The target was a DUF4440 domain-containing protein from Hyphomicrobiales.

Target sequence: MTSTLLDIARQEIVELHEFFVRWFVDDGSPAPDFSRFEKAMAADMTMIPPEGVILDRAAVVEHVRSARGKVAGDFSITIEDVWSAYEDQNSILACYVEVQWRNGQWSRRRSSVLLSKNSSAPLGIEWRHLHETWLQAPNASQAV

Starting nanobody (VHH), numbered sequentially along the chain: EVQLVESGGGLVQAGGSLRLSCVASGITLDGNLLAWYRQPPGNERDWVATIVLDITAEADSVKGRFTVSRDNAKNTLYLQMNSLEPEDTATYYCWDYLNNIWGQGTLVTVSS

In silico complex, binder last:
């Protein structure tokens, strides 16, 4: 068992969320390269967001593609508490907390991700399955 | 500015139907992950249904009775509620995941 797989997984999780911030917000700077995200998604990847819908790769990729510039203003993501629940020579089940600041509200989700080695992926590791649950769901803002 | 406005709530007898609408302005809903939540009187906000692209999911308590959909040309999210029960009484909110924006809510009251 090698500690370098966890280090690579941490870097991939952080870098992909940095991509999301730059991709979703249009602050006038050039968009990052969408292929950085797309090439990191395994051909058979699936994702379950906290709402429980099951998304295949096509749905995940198209959702992200369509979201370019759709987040107004104040948006940041911090990744916390990355650890390995299981790993073997080629794969790691990594767990982490994603903390978002978005439109004046904090949210926190706990995520588990199966990442596998693939030399064609940007950091040599690809996302195969992501499952998320709320630790702190975004609070409703009562307008009017 | 991004806004979501719900409408279509009201008083209905048990077994009846309502269709809720959520009209968006300042953002296109196409491709977005959108959800309906509801808040029963005196309780926390509960998830009801989610739609992203053509993929939908519904809470077990409403499966087979509620259908979420959207019309991208009208920039509107819908919730079709059939076979309503008194337990469905709540304020219903639409939510855009990407911007974390909620509507003001529309009240649905189901009488026995």
């Amino acid at each position: 068992m090698t500690s370098t797989l966890l280090d690579i997984a941490r870097q991939e999780i952080v870098e992909l969320h940095e991509f999301f911030v730059r991709w979703f917000v249009d602050d006038g700077s050039p968009a990052p390269d969408f292929s950085r995200f797309e090439k990191a998604m395994a051909a058979d990847m699936t994702m379950i967001p906290p709402e429980g819908v099951i998304l295949d790769r096509a749905a995940v990729v198209e959702h992200v593609r369509s979201a370019r510039g759709k987040v107004a203003g104040d948006f940041s993501i911090t990744i916390e508490d990355v650890w390995s629940a299981y790993e073997d020579q080629n794969s790691i089940l990594a767990c982490y907390v994603e903390v978002q600041w978005r439109n004046g509200q904090w949210s926190r989700r706990r995520s588990s991700v199966l990442l596998s080695k693939n030399s064609s992926a940007p950091l040599g590791i690809e996302w195969r399955h992501l499952h998320e649950t709320w630790l702190q769901a975004p609070n409703a803002s009562q307008a009017v | 500015e991004v806004q979501l406005v719900e409408s279509g709530g009201g008083l209905v007898q048990a077994g009846g139907s309502l269709r809720l609408s959520c009209v968006a302005s300042g953002i296109t809903l196409d491709g977005n992950l959108l959800a309906w939540y509801r808040q029963p009187p005196g309780n926390e906000r509960d998830w009801v249904a989610t739609i992203v692209l053509d993929i939908t999911a519904e809470a077990d308590s409403v499966k087979g009775r509620f259908t979420v959909s959207r019309d991208n040309a009208k920039n509107t999210l819908y919730l079709q509620m059939n076979s309503l029960e008194p337990e469905d009484t709540a304020t219903y909110y639409c939510w855009d995941y990407l911007n974390n924006i909620w509507g003001q809510g529309t009240l649905v009251t189901v009488s026995s």

Nothing was measured at the bench; all structures and effects on binding were computed predictions.

The first candidate combined G31L in CDR1 with Y97L in CDR3. Gly31 had made a backbone hydrogen bond to target His63, while Tyr97 had hydrogen-bonded to target Arg109 and, through its backbone, Arg102. The pair was predicted to be severely damaging, so the starting design remained the parent. No reliable binding geometry emerged. Leucine lacks tyrosine's hydroxyl and needs more room than glycine, and either difference could have mattered.

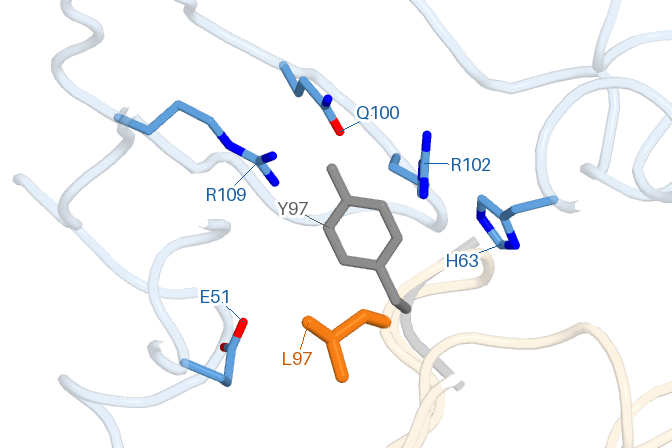
Y97L near target Arg102 and Arg109, with the old side chain gray, the new one orange and target residues blue. Throughout, dashed lines are the polar contacts of just the one model drawn; the description keeps to bonds found in a majority of the models.

I27D replaced a CDR1 isoleucine that rested against target Lys70. This candidate underperformed in silico and was dropped. Its placement was uncertain, but the result suggested that nonpolar contact with the lysine's hydrocarbon stem was worth more here than an opposite charge.

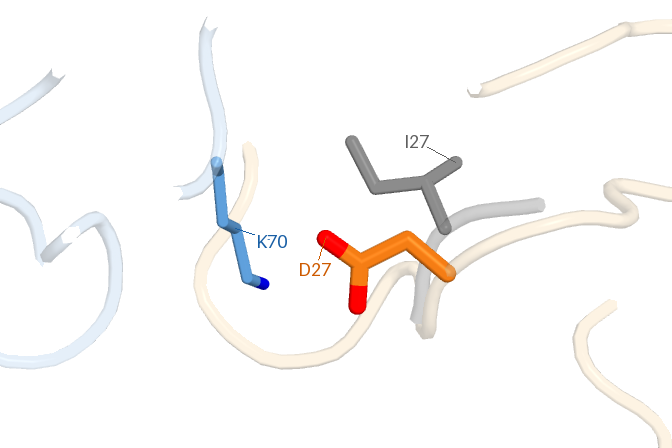
I27D beside target Lys70.

D30S and N32L changed two CDR1 residues that hydrogen-bonded to target Lys70, Asp30 through its backbone. Together they were predicted to be advantageous, and this candidate became the parent. Ser30 only grazed the target, whereas Leu32 lay against its His63, Ser66, Ala67 and Lys70. The backbone bond to target His63 passed from binder Gly31 to Leu33, and binder Val52 lost contact with that histidine. Leucine covering the helix face was a plausible explanation, although neither substitution was tested alone.

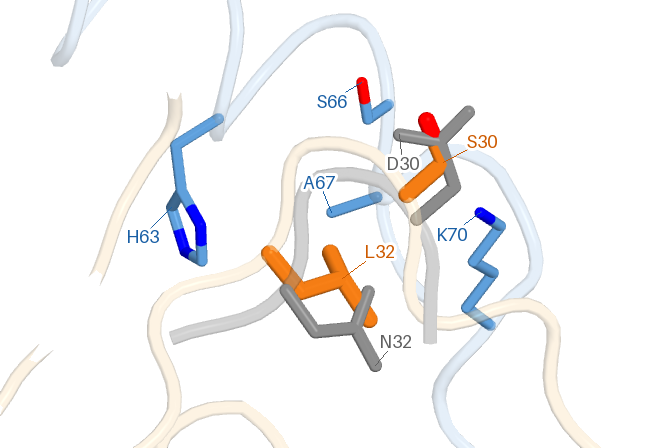
N32L and D30S with target His63, Ser66, Ala67 and Lys70.

Next, S30V was paired with I101F in CDR3. Ser30 had brushed target Ser66 and Lys70, and Ile101 had leaned on target Asn103. The candidate underperformed the parent in silico and was set aside. Val30 kept the same faint contacts, while Phe101 merely skimmed target Asn103, Ser141 and Gln142, so the added hydrophobic bulk apparently found nowhere to settle.

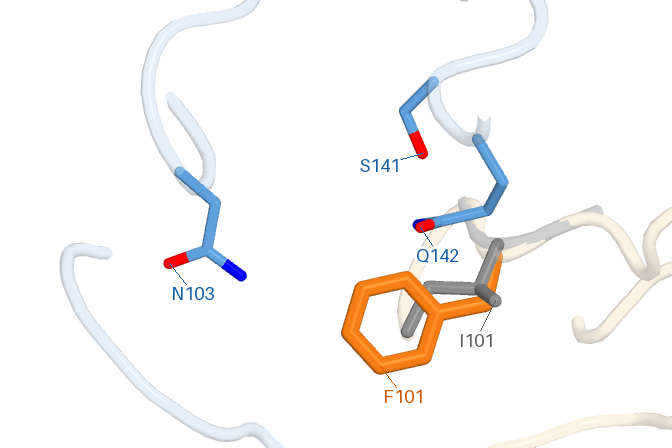
I101F near target Asn103, Ser141 and Gln142.

S30Y enlarged the same peripheral serine, while L53E altered a CDR2 leucine seated against target Ala58, Ala59 and Glu62. The combination was predicted to be strongly damaging and was discarded. No dependable complex was obtained. A carboxylate facing two alanines and another glutamate probably traded packing for repulsion, though the tyrosine may also have contributed.

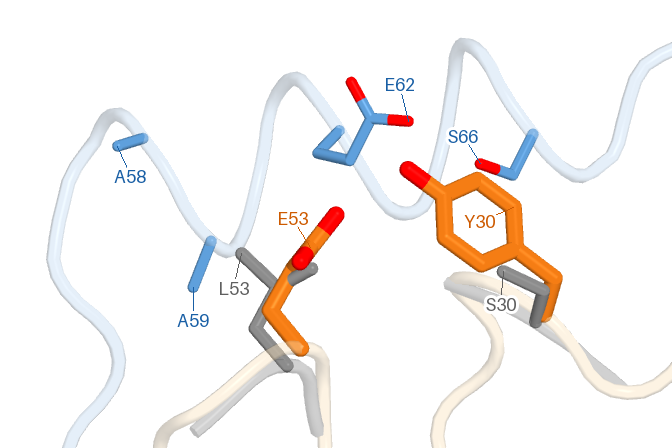
L53E and S30Y with target Ala58, Ala59, Glu62 and Ser66.

S30Y was then combined with N99Y, at a CDR3 asparagine that hydrogen-bonded to the backbone of target Lys70. In silico, this candidate underperformed by a wide margin, leaving the parent in place. Its contacts could not be assigned. A long aromatic side chain was unlikely to reproduce asparagine's short polar link, but Tyr30, shared with the previous candidate, was also suspect.

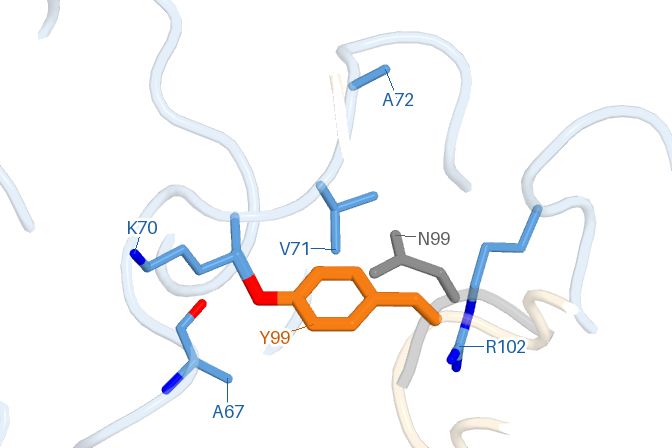
N99Y near target Lys70, Val71, Ala72 and Arg102.

G31Y was tried alone, at a CDR1 glycine in light contact with target Glu62, His63 and Ser66. It was predicted to be highly damaging and was not kept. The model could not place the binder with confidence. Either the adjacent helix left little room for a ring, or the loop needed a backbone shape that glycine adopts most easily.

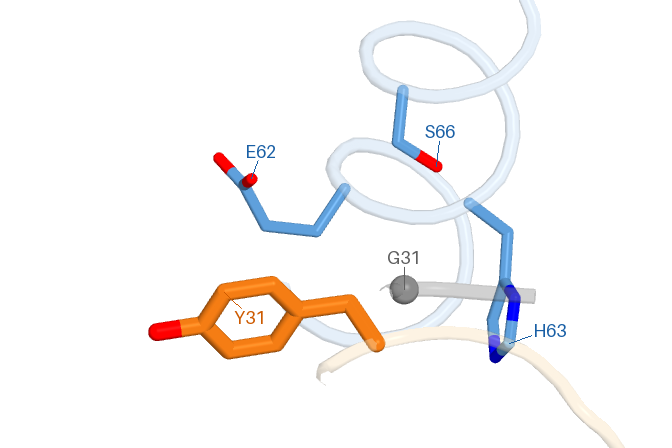
G31Y beside target Glu62, His63 and Ser66.

I101L moved the side-chain branch of the CDR3 residue that touched target Asn103. The candidate outperformed the parent in silico and replaced it. Leu101 had no persistent target contact, but binder Trp95 gained a hydrogen bond to target Glu51 and contact with Pro138. Binder Tyr97 gained contact with target Pro49 while losing its backbone bond to Arg102. The benefit therefore seemed indirect, perhaps a resettling of CDR3 that neither isoleucine nor phenylalanine encouraged.

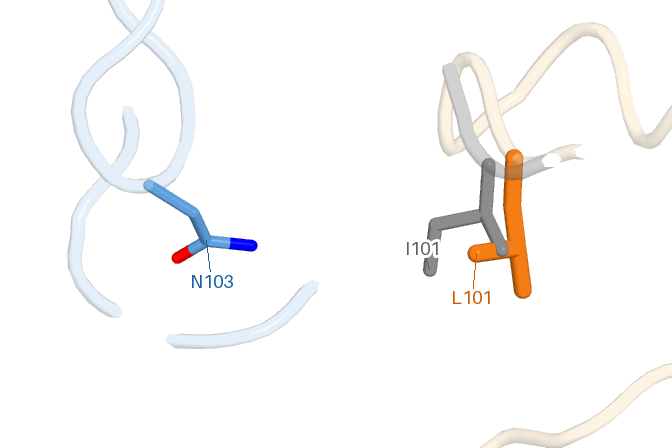
I101L near target Asn103.

A57S and Y97P followed. Ala57 in CDR2 had touched target Val53, while Tyr97 had lain against target Pro49 and Arg109 and hydrogen-bonded to Arg109 and Glu132. Predicted to be severely damaging, the pair was abandoned. No trustworthy pose was found. Proline removed the ring and hydroxyl and restricted the backbone, a likely cost that could not be separated from the serine's effect.

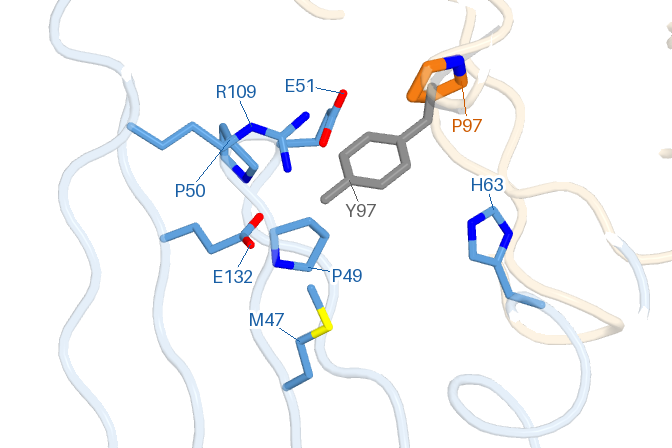
Y97P laid onto the earlier design's pose, with target Pro49, Arg109 and Glu132.

Another candidate joined G31T, at the glycine skirting the target helix, with N100Q, at a CDR3 asparagine resting on target Pro138. It greatly underperformed in silico, and the parent stood. The new interface was unresolved. Threonine may have crowded or strained CDR1, consistent with G31Y, so little could be concluded about glutamine.

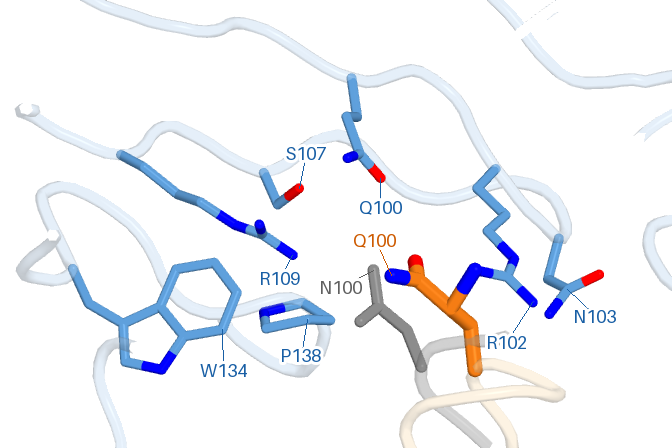
N100Q among target Arg102, Arg109, Trp134 and Pro138.

L32Y and N100V changed the leucine covering target His63, Ser66, Ala67 and Lys70 and the asparagine beside target Pro138. Their joint effect was predicted to be very damaging, and neither was retained. Without a credible pose, the cause stayed open: tyrosine may have been too large for the helix face, or valine poorly suited to the target's nearby arginines.

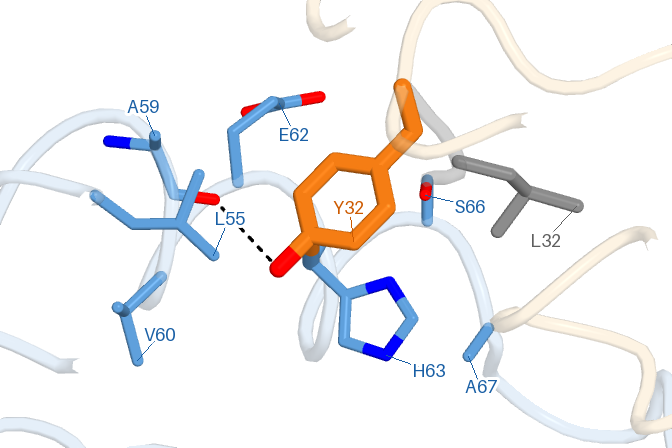
L32Y beside target His63, Ser66 and Ala67.

D54K reversed a CDR2 charge that had no lasting target contact, and N100E introduced an acid where asparagine had touched target Pro138. This candidate far outperformed the parent in silico and was carried forward. Glu100 formed salt bridges with target Arg102 and Arg109, hydrogen-bonded to Ser107 and nestled against Trp134 and Pro138. Lys54 found no stable partner, and binder Trp95 lost its bond to target Glu51. Pairing with the arginines was the likeliest source of the gain, although a longer-range effect of Lys54 was not excluded.

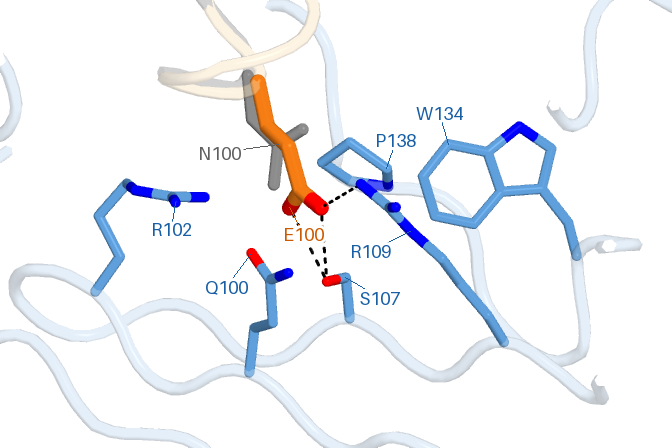
N100E among target Arg102, Ser107, Arg109, Trp134 and Pro138.

L33A came with N99D. Leu33 in CDR1 had held target His63 through packing and a backbone hydrogen bond, while Asn99 had bonded to the backbone of target Lys70 and, through its own backbone, to Arg102. The substitutions were predicted to be heavily damaging and were rejected. No convincing arrangement emerged. Alanine presumably gave up packing, and aspartate's charged side chain could not donate a hydrogen bond as the amide could.

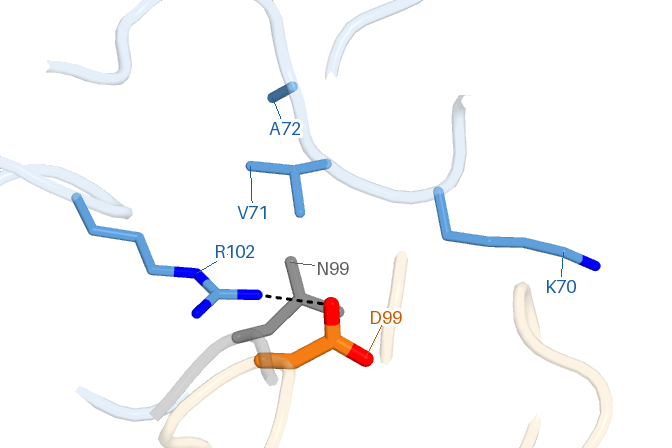
N99D near target Lys70, Val71, Ala72 and Arg102.

A57P altered the alanine touching target Val53, and L98D replaced a CDR3 leucine tucked among target Phe24, Ala67, Lys70 and Val71. The candidate underperformed badly in silico and went no further. Pro57 still touched Val53. Asp98 kept the backbone bond to target Arg102 but exchanged the leucine's packing partners for His63. Binder Ile27 and Thr28 also lost contacts with target Lys70, which bonded to Ser30 instead. The new polar contacts apparently could not compensate for vacating a hydrophobic patch.

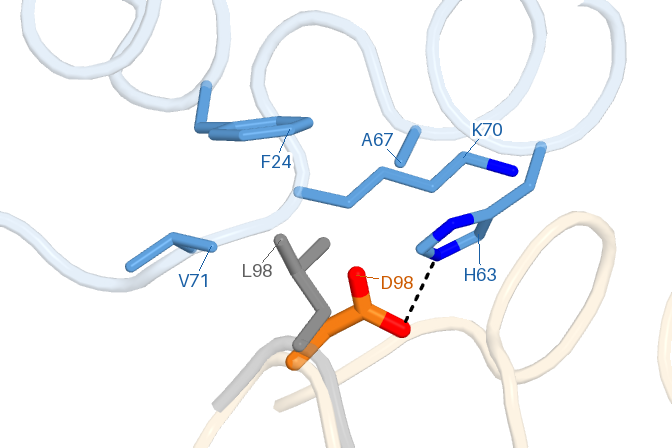
L98D with target Phe24, His63, Ala67, Lys70 and Val71.

L32S shortened the leucine on the target helix, while E100R reversed the charge paired with target Arg102 and Arg109. This was predicted to be sharply damaging, so the parent was retained. The binder's position was too uncertain to interpret. Lost helix packing and repulsion among arginines were both reasonable explanations.

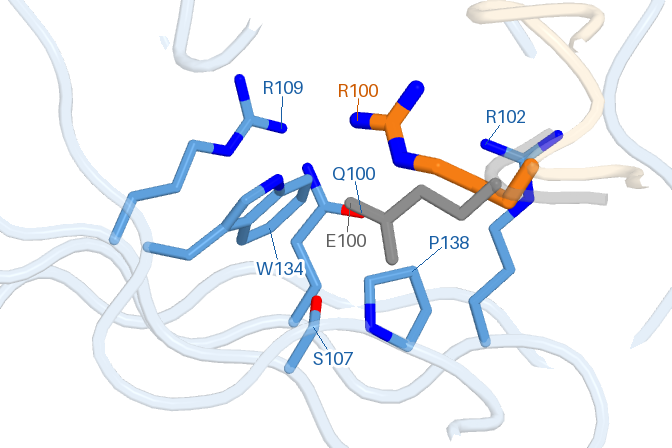
E100R among target Arg102, Ser107, Arg109 and Trp134.

I55L exchanged a CDR2 isoleucine that lay against the target's own Leu55. The substitution was predicted to be tolerated, with no clear gain or loss, and the parent was unchanged. The new leucine kept the same partner, suggesting that this nonpolar contact was insensitive to branching.

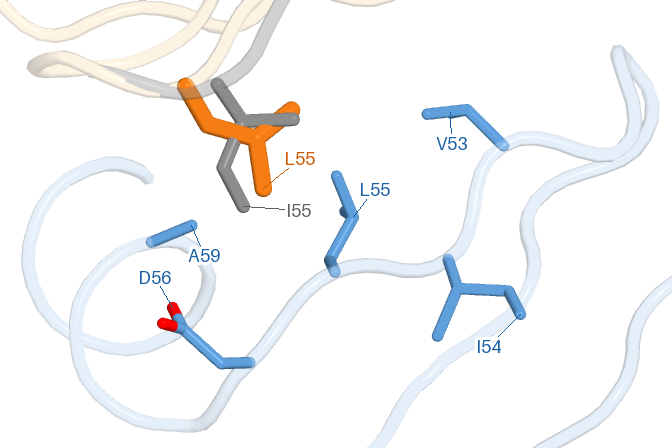
Binder I55L near target Val53, Leu55 and Ala59.

G31Y, at the glycine bordering target Glu62, His63 and Ser66, was combined with L53F, at the leucine against target Ala58, Ala59 and Glu62. In silico the candidate underperformed severely and was dropped. It yielded no reliable contacts. Because G31Y alone had been highly damaging, the result revealed little about phenylalanine.

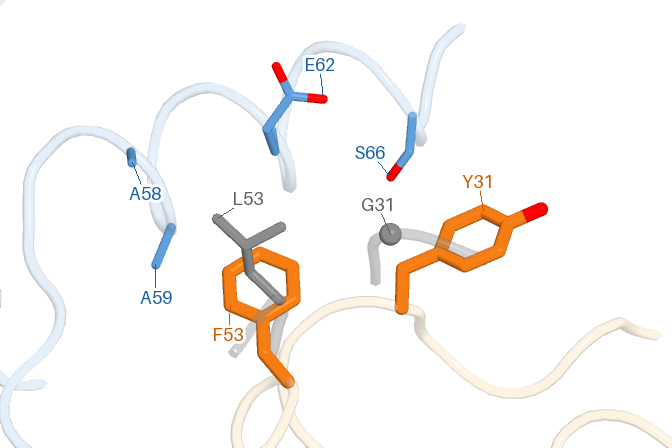
L53F and G31Y with target Ala58, Ala59, Glu62 and Ser66.

S30A trimmed the serine that brushed target Ser66 and Lys70, and Y97P replaced the tyrosine engaging target Pro49, Arg109 and Glu132. The pair was predicted to be strongly damaging and was not adopted. Ala30 kept the same glancing contacts, whereas Pro97 touched target Glu51 in place of the tyrosine's partners. Losing that network probably explained most of the decline, in line with the earlier Y97P candidate.

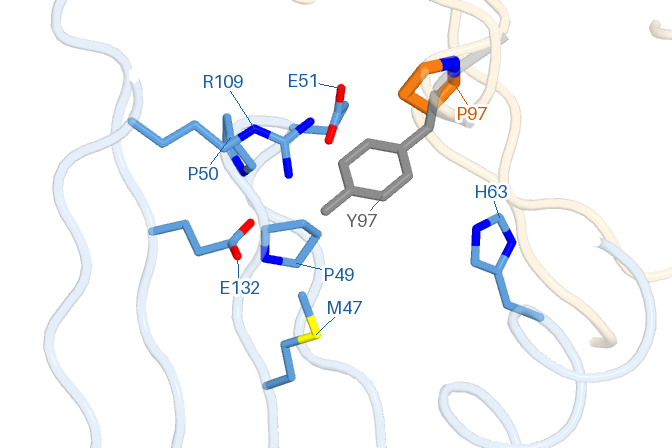
Y97P with target Pro49, Glu51, Arg109 and Glu132.

The best design overall carried D30S, N32L, D54K, N100E and I101L. It far outperformed the starting nanobody in silico, and its interface was predicted with confidence.

Final sequence: EVQLVESGGGLVQAGGSLRLSCVASGITLSGLLLAWYRQPPGNERDWVATIVLKITAEADSVKGRFTVSRDNAKNTLYLQMNSLEPEDTATYYCWDYLNELWGQGTLVTVSS

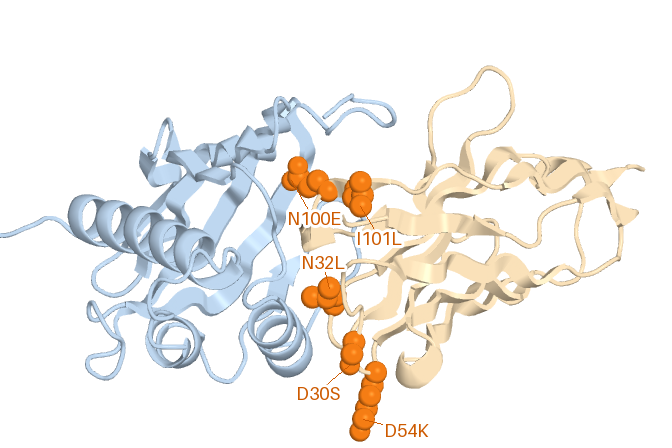
The final complex, with the target pale blue, the binder pale orange and side chains that differ from the start as orange spheres.

The predictions favored a binder whose CDR3 matched both charged and nonpolar patches. That meant an acid, Glu100, at target Arg102 and Arg109, and an aliphatic Leu98 against target Phe24, Ala67 and Val71. Binder Tyr97 supplied a ring and hydroxyl for target Pro49, Arg109 and Glu132, and Asn99 an amide for the backbone of target Lys70. Leucine was preferred at binder position 101, apparently for indirect reasons.

Elsewhere, the predictions favored aliphatic side chains: Leu32, Leu33 and Leu53 along the target helix, Ile27 against target Lys70, and isoleucine or leucine at binder position 55. They disfavored replacing Gly31, removing Tyr97, placing acids at binder positions 27, 53, 98 or 99, and putting a positive charge at 100. Only positions 27, 31, 55 and 101 were changed alone, so the other preferences remained inferences from paired substitutions and modelled contacts.